# Replacements in a nanobody against an ABM domain-containing protein

The target is an ABM domain-containing protein from Micrococcales, possibly just one domain of it.

Target sequence: MSIVVVARLFPKPGRKADFLAALEAASPAIHAERGCELYAGHEAPDGSLVLIEKWATQADLDAHAVGEPVLAYRAAKAEFEERPPVVEALVPLGYGDATRGTV

Its site combines helical residues, including Q58, D62, V66, L71 and R74, with strand residues such as V87 and A89. The binder is a 126-residue nanobody that reaches the site through CDR2 and CDR3.

Starting sequence: QVQLVESGGGPVEAGGSLRLSCAASGRISDDYVMAWFRQAPGKEREFLSVLFWNTGFSSIADSVKGRFTMSRDPAKITVYLQMNGLKPEDTAVYYCAATAAYYGINFRSPSTYDDWGQGTQVTVSS

Predicted structure:
Amino acid sequence: MSIVVVARLFPKPGRKADFLAALEAASPAIHAERGCELYAGHEAPDGSLVLIEKWATQADLDAHAVGEPVLAYRAAKAEFEERPPVVEALVPLGYGDATRGTV
Amino acid sequence: QVQLVESGGGPVEAGGSLRLSCAASGRISDDYVMAWFRQAPGKEREFLSVLFWNTGFSSIADSVKGRFTMSRDPAKITVYLQMNGLKPEDTAVYYCAATAAYYGINFRSPSTYDDWGQGTQVTVSS
């Protein structure tokens, strides 16, 4: 069963571009991880970022959480981060059409 | 809050094996993460392994990969650290740690963990 993760990320004022560069640099390695079906950053109107992820299994997400790609990303963004991210792992409801009812 | 009790430490000859146990009491939720750390005299706590309670998935630090393995017994609410090929350099106090926090934090950092056992001494003689 797939797992969806939503993370709100908080760049320091004036450092958003540096934060985005770190996220961009990390994305190819994270996308190559086993079970990564989505890892997509979005800008919110208030200047924060929303990262939406999809992992094929809970075990794949667990491996990501301790993997070198995310460790490297966390190290690269640390200087530019205002406060810790707010992260939620979600179970899809799967209502309706499978294409439109899931991420 | 979870209470953790380590056991299975003691003296062992170089090349020998030990299995450490960490029994948890209290309520454990599916989002629980358990870890092993060690601290040699005069050194900081070193991350050894982490296990996600809901899946049993574990990850072992490179420094001990191939010699140490982590596992769980859900019926006894216990995690284990199997240590093979022990060396004098493995002499340390070994700690079990746990937290209910999930993603977005560094599971290899001691500061991540809310609950800690008292530690069990492992002494490897040459």

Numbering runs sequentially along each chain, without an antibody scheme. All structures and binding outcomes here are computed, not measured. Each mutant is built on and compared with the reference, the best design so far, and replacements are always in the binder.

## F to G at position 52, Y to S at position 102

In CDR2, F52 rests on target D62 and V66. In CDR3, Y102 hydrogen-bonds to target Q58 and D62 and touches A89. Does removing both rings improve or worsen predicted binding?

It worsens it greatly, leaving no reliable pose. Lost packing is a plausible cause, though the two effects cannot be separated.

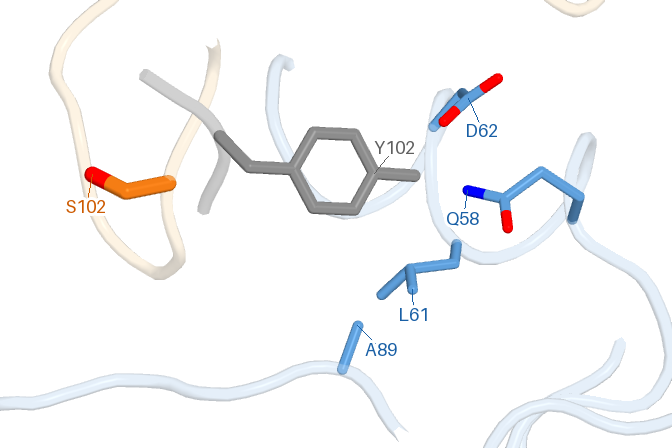
Y to S at position 102, overlaid on the reference pose near target Q58, L61, D62 and A89, with the old side chain gray, the new orange and the target blue. Only one of the repeated predictions is pictured each time, with dashes for its possible hydrogen bonds; the text follows the consensus of the predictions, so the two can differ.

## Y to S at position 102, F to V at position 107

Y102 bonds to target Q58 and D62, while F107, also in CDR3, lies against target A65. Is this mutant predicted to bind worse than the reference?

Yes, and its placement is uncertain. Valine may be too short to cover the helix, but serine could also contribute.

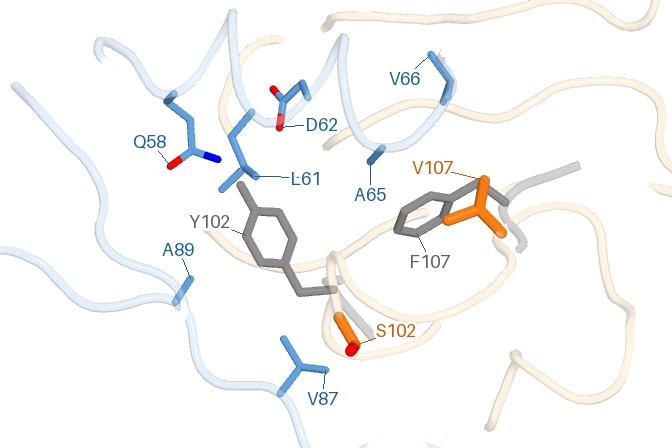
Y to S at position 102 and F to V at position 107, near target Q58, D62, A65 and A89.

## N to I at position 106

N106 in CDR3 only grazes target R74. In the model, does isoleucine tighten or loosen the complex?

It loosens it, and no dependable pose emerges. So faint a contact explains little; perhaps a branched, nonpolar residue suits this loop position poorly.

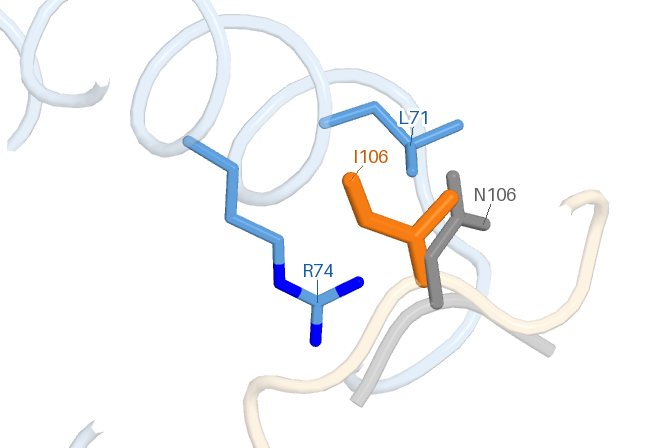
N to I at position 106, near target L71 and R74.

## T to K at position 55, Y to L at position 102

T55 in CDR2 touches target Q58 and hydrogen-bonds to D62, and Y102 bonds to both. What do these replacements do to predicted binding strength?

It falls sharply, with no settled pose. Lysine could in principle pair with target D62, but may be too long for threonine's place. Leucine's share is unknown.

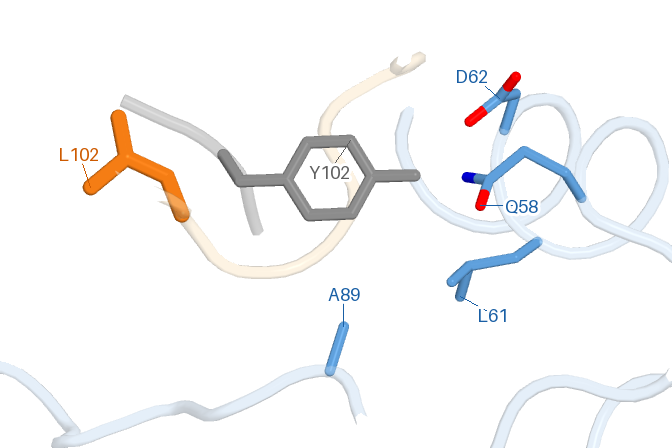
Y to L at position 102, near target Q58, L61, D62 and A89.

## F to I at position 107, R to F at position 108

F107 contacts target A65, and its CDR3 neighbor R108 leans on target L71. Does this more hydrophobic pair improve or worsen modelled binding?

It worsens it, and the docking is unclear. Shape or charge may matter more here than hydrophobicity alone.

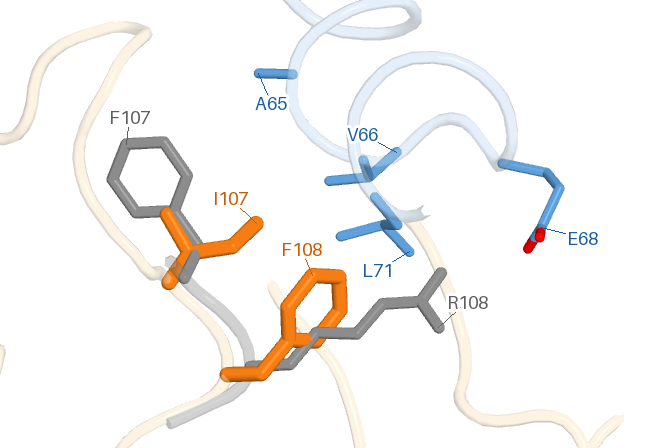
F to I at position 107 and R to F at position 108, near target A65, V66, E68 and L71.

## T to I at position 55, F to L at position 57

T55 hydrogen-bonds to target D62, and F57 in CDR2 covers target D62, A63 and V66. Is this mutant expected to bind worse than the reference?

Yes, far worse, with no trustworthy pose. Isoleucine lacks the hydroxyl that suits an aspartate, a likely cost, although leucine may add to it.

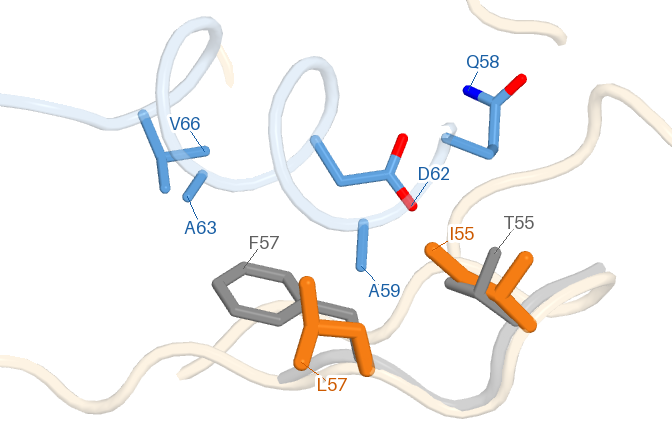
T to I at position 55 and F to L at position 57, overlaid on the reference pose near target Q58, D62, A63 and V66.

## F to A at position 52, S to T at position 59

F52 sits on target D62 and V66, and S59 in CDR2 also meets V66. Do these replacements tighten or loosen the modelled complex?

They loosen it greatly, leaving the pose unresolved. Alanine probably leaves a gap over the helix, though threonine could also crowd it.

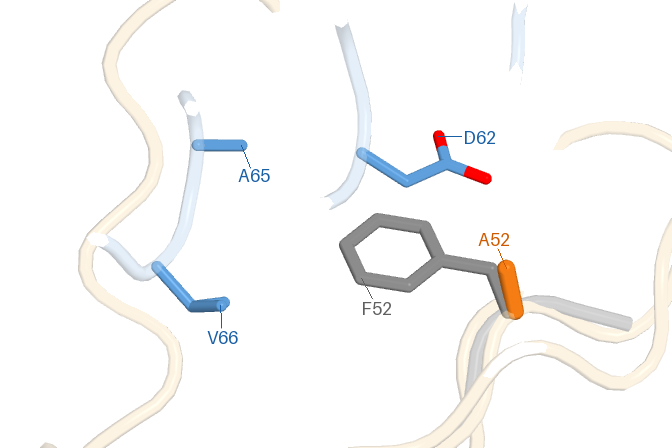
F to A at position 52, overlaid on the reference pose near target D62, A65 and V66.

## F to I at position 52, R to K at position 108

F52 contacts target D62 and V66, and R108 contacts target L71. How do these conservative replacements affect predicted binding strength?

It decreases, and the binder cannot be placed reliably. Keeping hydrophobicity and charge seems insufficient, suggesting that shape matters at one or both positions.

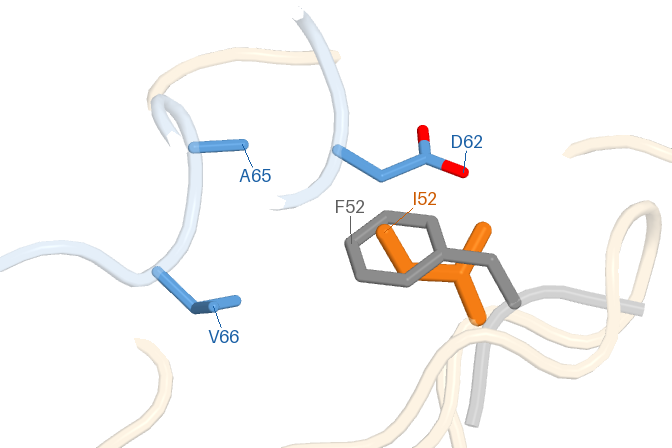
F to I at position 52, near target D62, A65 and V66.

## F to V at position 57, I to V at position 105

F57 covers target D62, A63 and V66, while I105 in CDR3 hydrogen-bonds through its backbone to target R74. Do the valines improve or worsen predicted binding?

They improve it greatly, and both carry forward into the new reference. V57 meets target A59, D62 and A63, and V105 keeps the backbone bond. Binder V50 now reaches target V66, and binder T55 reaches target A59. The loops may seat better, but neither valine can be credited alone.

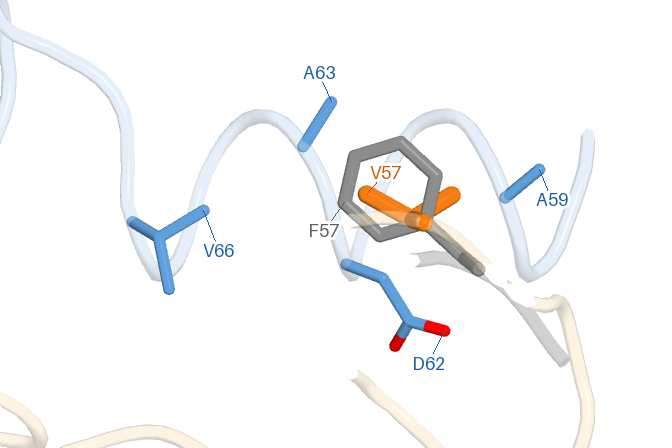
F to V at position 57, near target A59, D62, A63 and V66.

## A to L at position 101, N to D at position 106

A101 in CDR3 has no lasting target contact, and N106 skims target R74. Is this mutant predicted to bind worse than the reference?

No, it is better, and both replacements are kept. L101 brushes target D62, D106 still only skims R74, and binder V50 loses target V66. Aspartate may benefit from arginine's positive charge, though the contacts do not establish a cause.

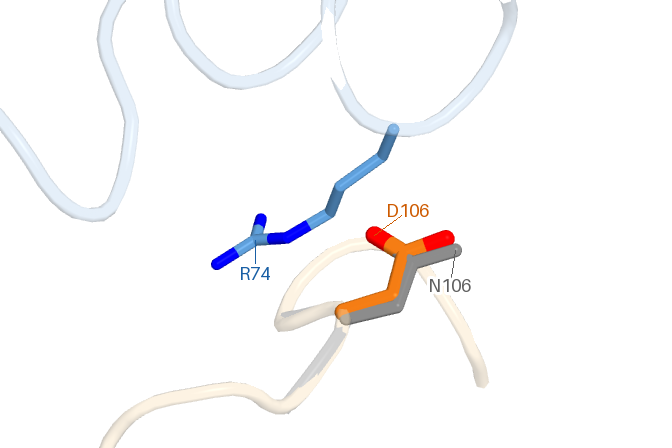
N to D at position 106, near target R74.

## Y to N at position 103

Y103 in CDR3 hydrogen-bonds to target Q58 and D62 and lies against L61, A65, V87 and A89. Does asparagine tighten or loosen the modelled complex?

It loosens it. N103 retains only the contact with target V87. Tyrosine apparently does two jobs, filling a nonpolar patch and reaching polar partners, and asparagine seems too short for that.

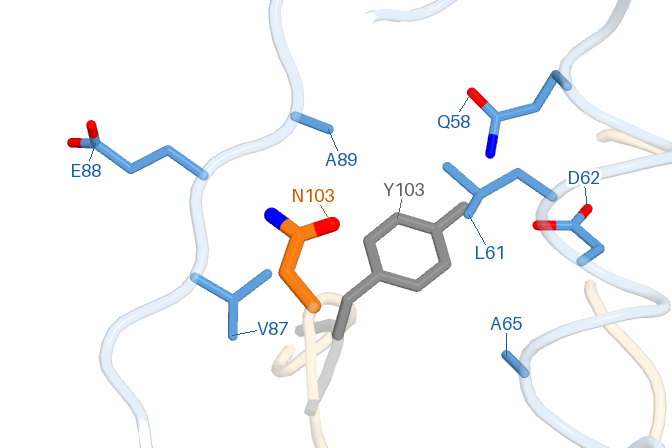
Y to N at position 103, near target Q58, L61, D62, A65, V87 and A89.

## L to M at position 101, R to Q at position 108

L101 brushes target D62, and R108 rests on target L71. What happens to computed binding strength?

It decreases. M101 grazes target Q58 and D62, while Q108 hardly reaches L71. Losing arginine's long side chain may be responsible, though methionine is not ruled out.

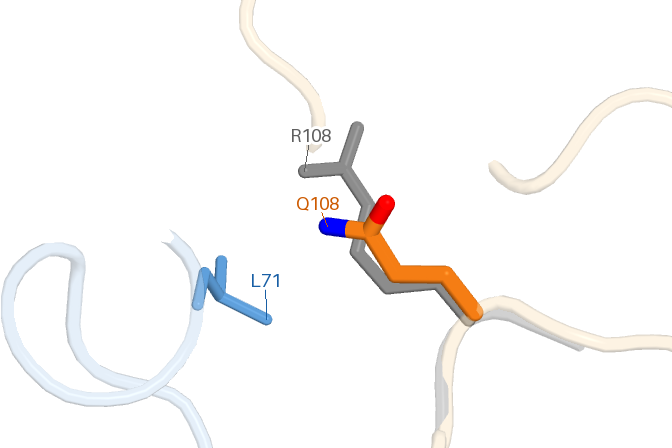
R to Q at position 108, near target L71.

## V to N at position 57, Y to D at position 103

V57 touches target A59, D62 and A63, and Y103 spans helix and strand while bonding to target Q58 and D62. Does this polar pair improve or worsen predicted binding?

It worsens it severely, with no credible pose. Both replacements give up nonpolar surface, and aspartate may also repel target D62.

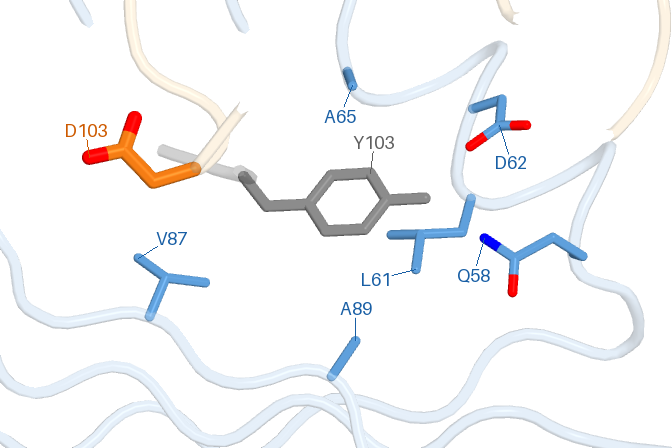
Y to D at position 103, overlaid on the reference pose near target Q58, L61, D62, A65, V87 and A89.

## N to K at position 54

N54 in CDR2 makes no consistent target contact. Is the lysine mutant expected to bind worse than the reference?

No, it is better and becomes the reference. K54 has no stable partner either, but binder Y102 now touches target V87 and hydrogen-bonds to its backbone, while binder Y103 leaves V87. The effect may be indirect, through loop shape or attraction to the acidic target.

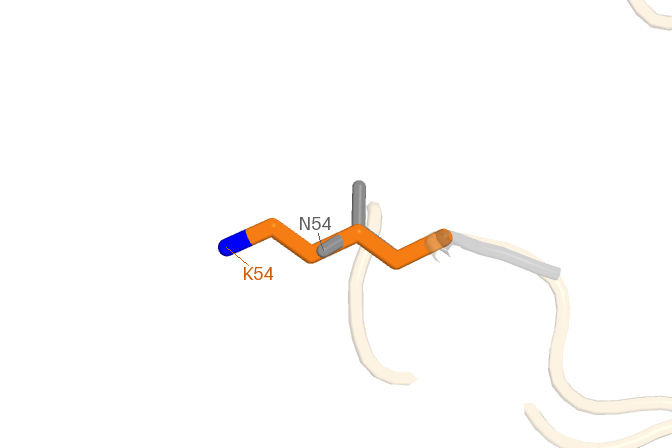
N to K at position 54, with no target residue close enough to draw.

## Y to Q at position 102, S to E at position 111

Y102 touches and bonds to target V87, while S111 in CDR3 has no regular partner. Do these replacements tighten or loosen the modelled complex?

Neither; it holds about as well, and the reference stays. Neither new residue keeps a target contact, but binder D106 settles against target R74. Tyrosine's strand contact may be dispensable, or its loss offset.

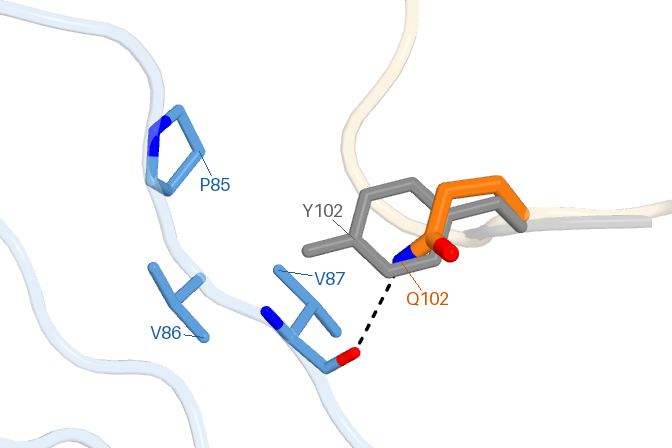
Y to Q at position 102, near target P85, V86 and V87.

## V to F at position 57

V57 meets target A59, D62 and A63. How does restoring phenylalanine affect predicted binding strength?

It is essentially unaffected, so valine remains. F57 trades target A59 for V66, binder S59 loses target V66, and binder Y102 gains a bond to the backbone of target P85. Either hydrophobic residue seems to fit, so the earlier gain may owe more to position 105 or to the combination.

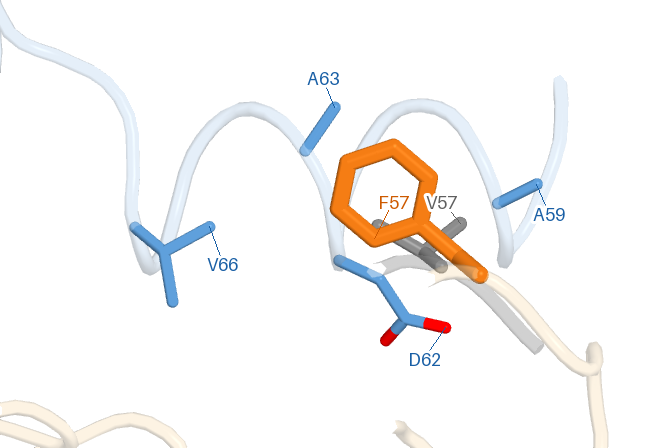
V to F at position 57, near target A59, D62, A63 and V66.

## Y to L at position 102, V to L at position 105

Y102 bonds to the backbone of target V87, and V105 uses its own backbone to bond to target R74. Do the leucines improve or worsen predicted binding?

Neither; they look neutral and are not kept. L102 loses steady contact and L105 only grazes target R74, while binder K54 gains a hydrogen bond to target Q58, which may compensate.

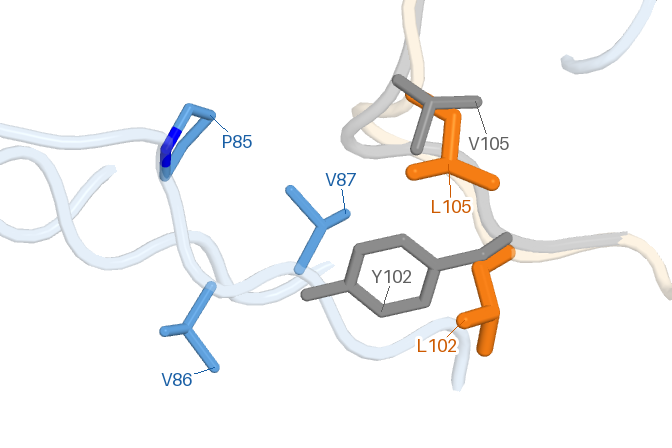
Y to L at position 102, near target P85, V86 and V87.

## What does this target want from a binder?

The best design carries K54, V57, L101, V105 and D106. It is predicted to bind far better than the start, with a confidently modelled interface.

Final sequence: QVQLVESGGGPVEAGGSLRLSCAASGRISDDYVMAWFRQAPGKEREFLSVLFWKTGVSSIADSVKGRFTMSRDPAKITVYLQMNGLKPEDTAVYYCAATALYYGVDFRSPSTYDDWGQGTQVTVSS

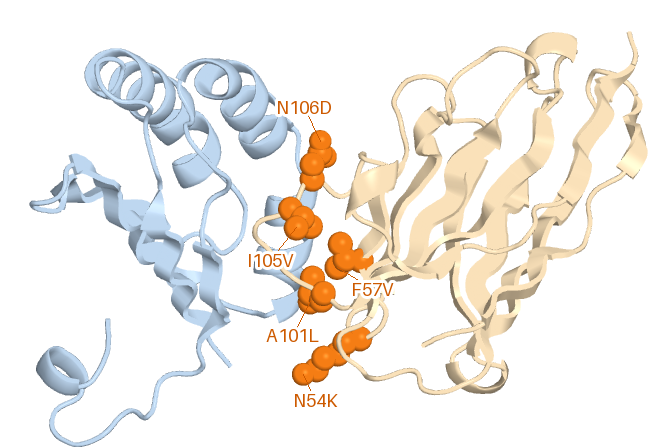
The final complex, with the target pale blue, the binder pale orange and side chains that differ from the start as orange spheres.

The predictions favor a binder that covers the helix around target D62 and V66 while supplying hydrogen bonds to target Q58 and D62. Binder Y103 has the clearest support, combining a ring for packing with a hydroxyl for bonding. They also favor aromatic F52 and F107 against target V66, small hydroxyl-bearing T55 at target D62, and long R108 on target L71, although these were only replaced in pairs.

Binder position 57 accepts valine or phenylalanine, and position 102 appears tolerant in the improved design. Lysine is preferred to asparagine at 54, while V105, L101 and D106 are supported only by paired replacements. The models argue against shrinking 52 or 103, losing the hydroxyl at 55, or placing isoleucine at 106. The binder's own framework D62 lies near target E68, a possible repulsion that remains untested.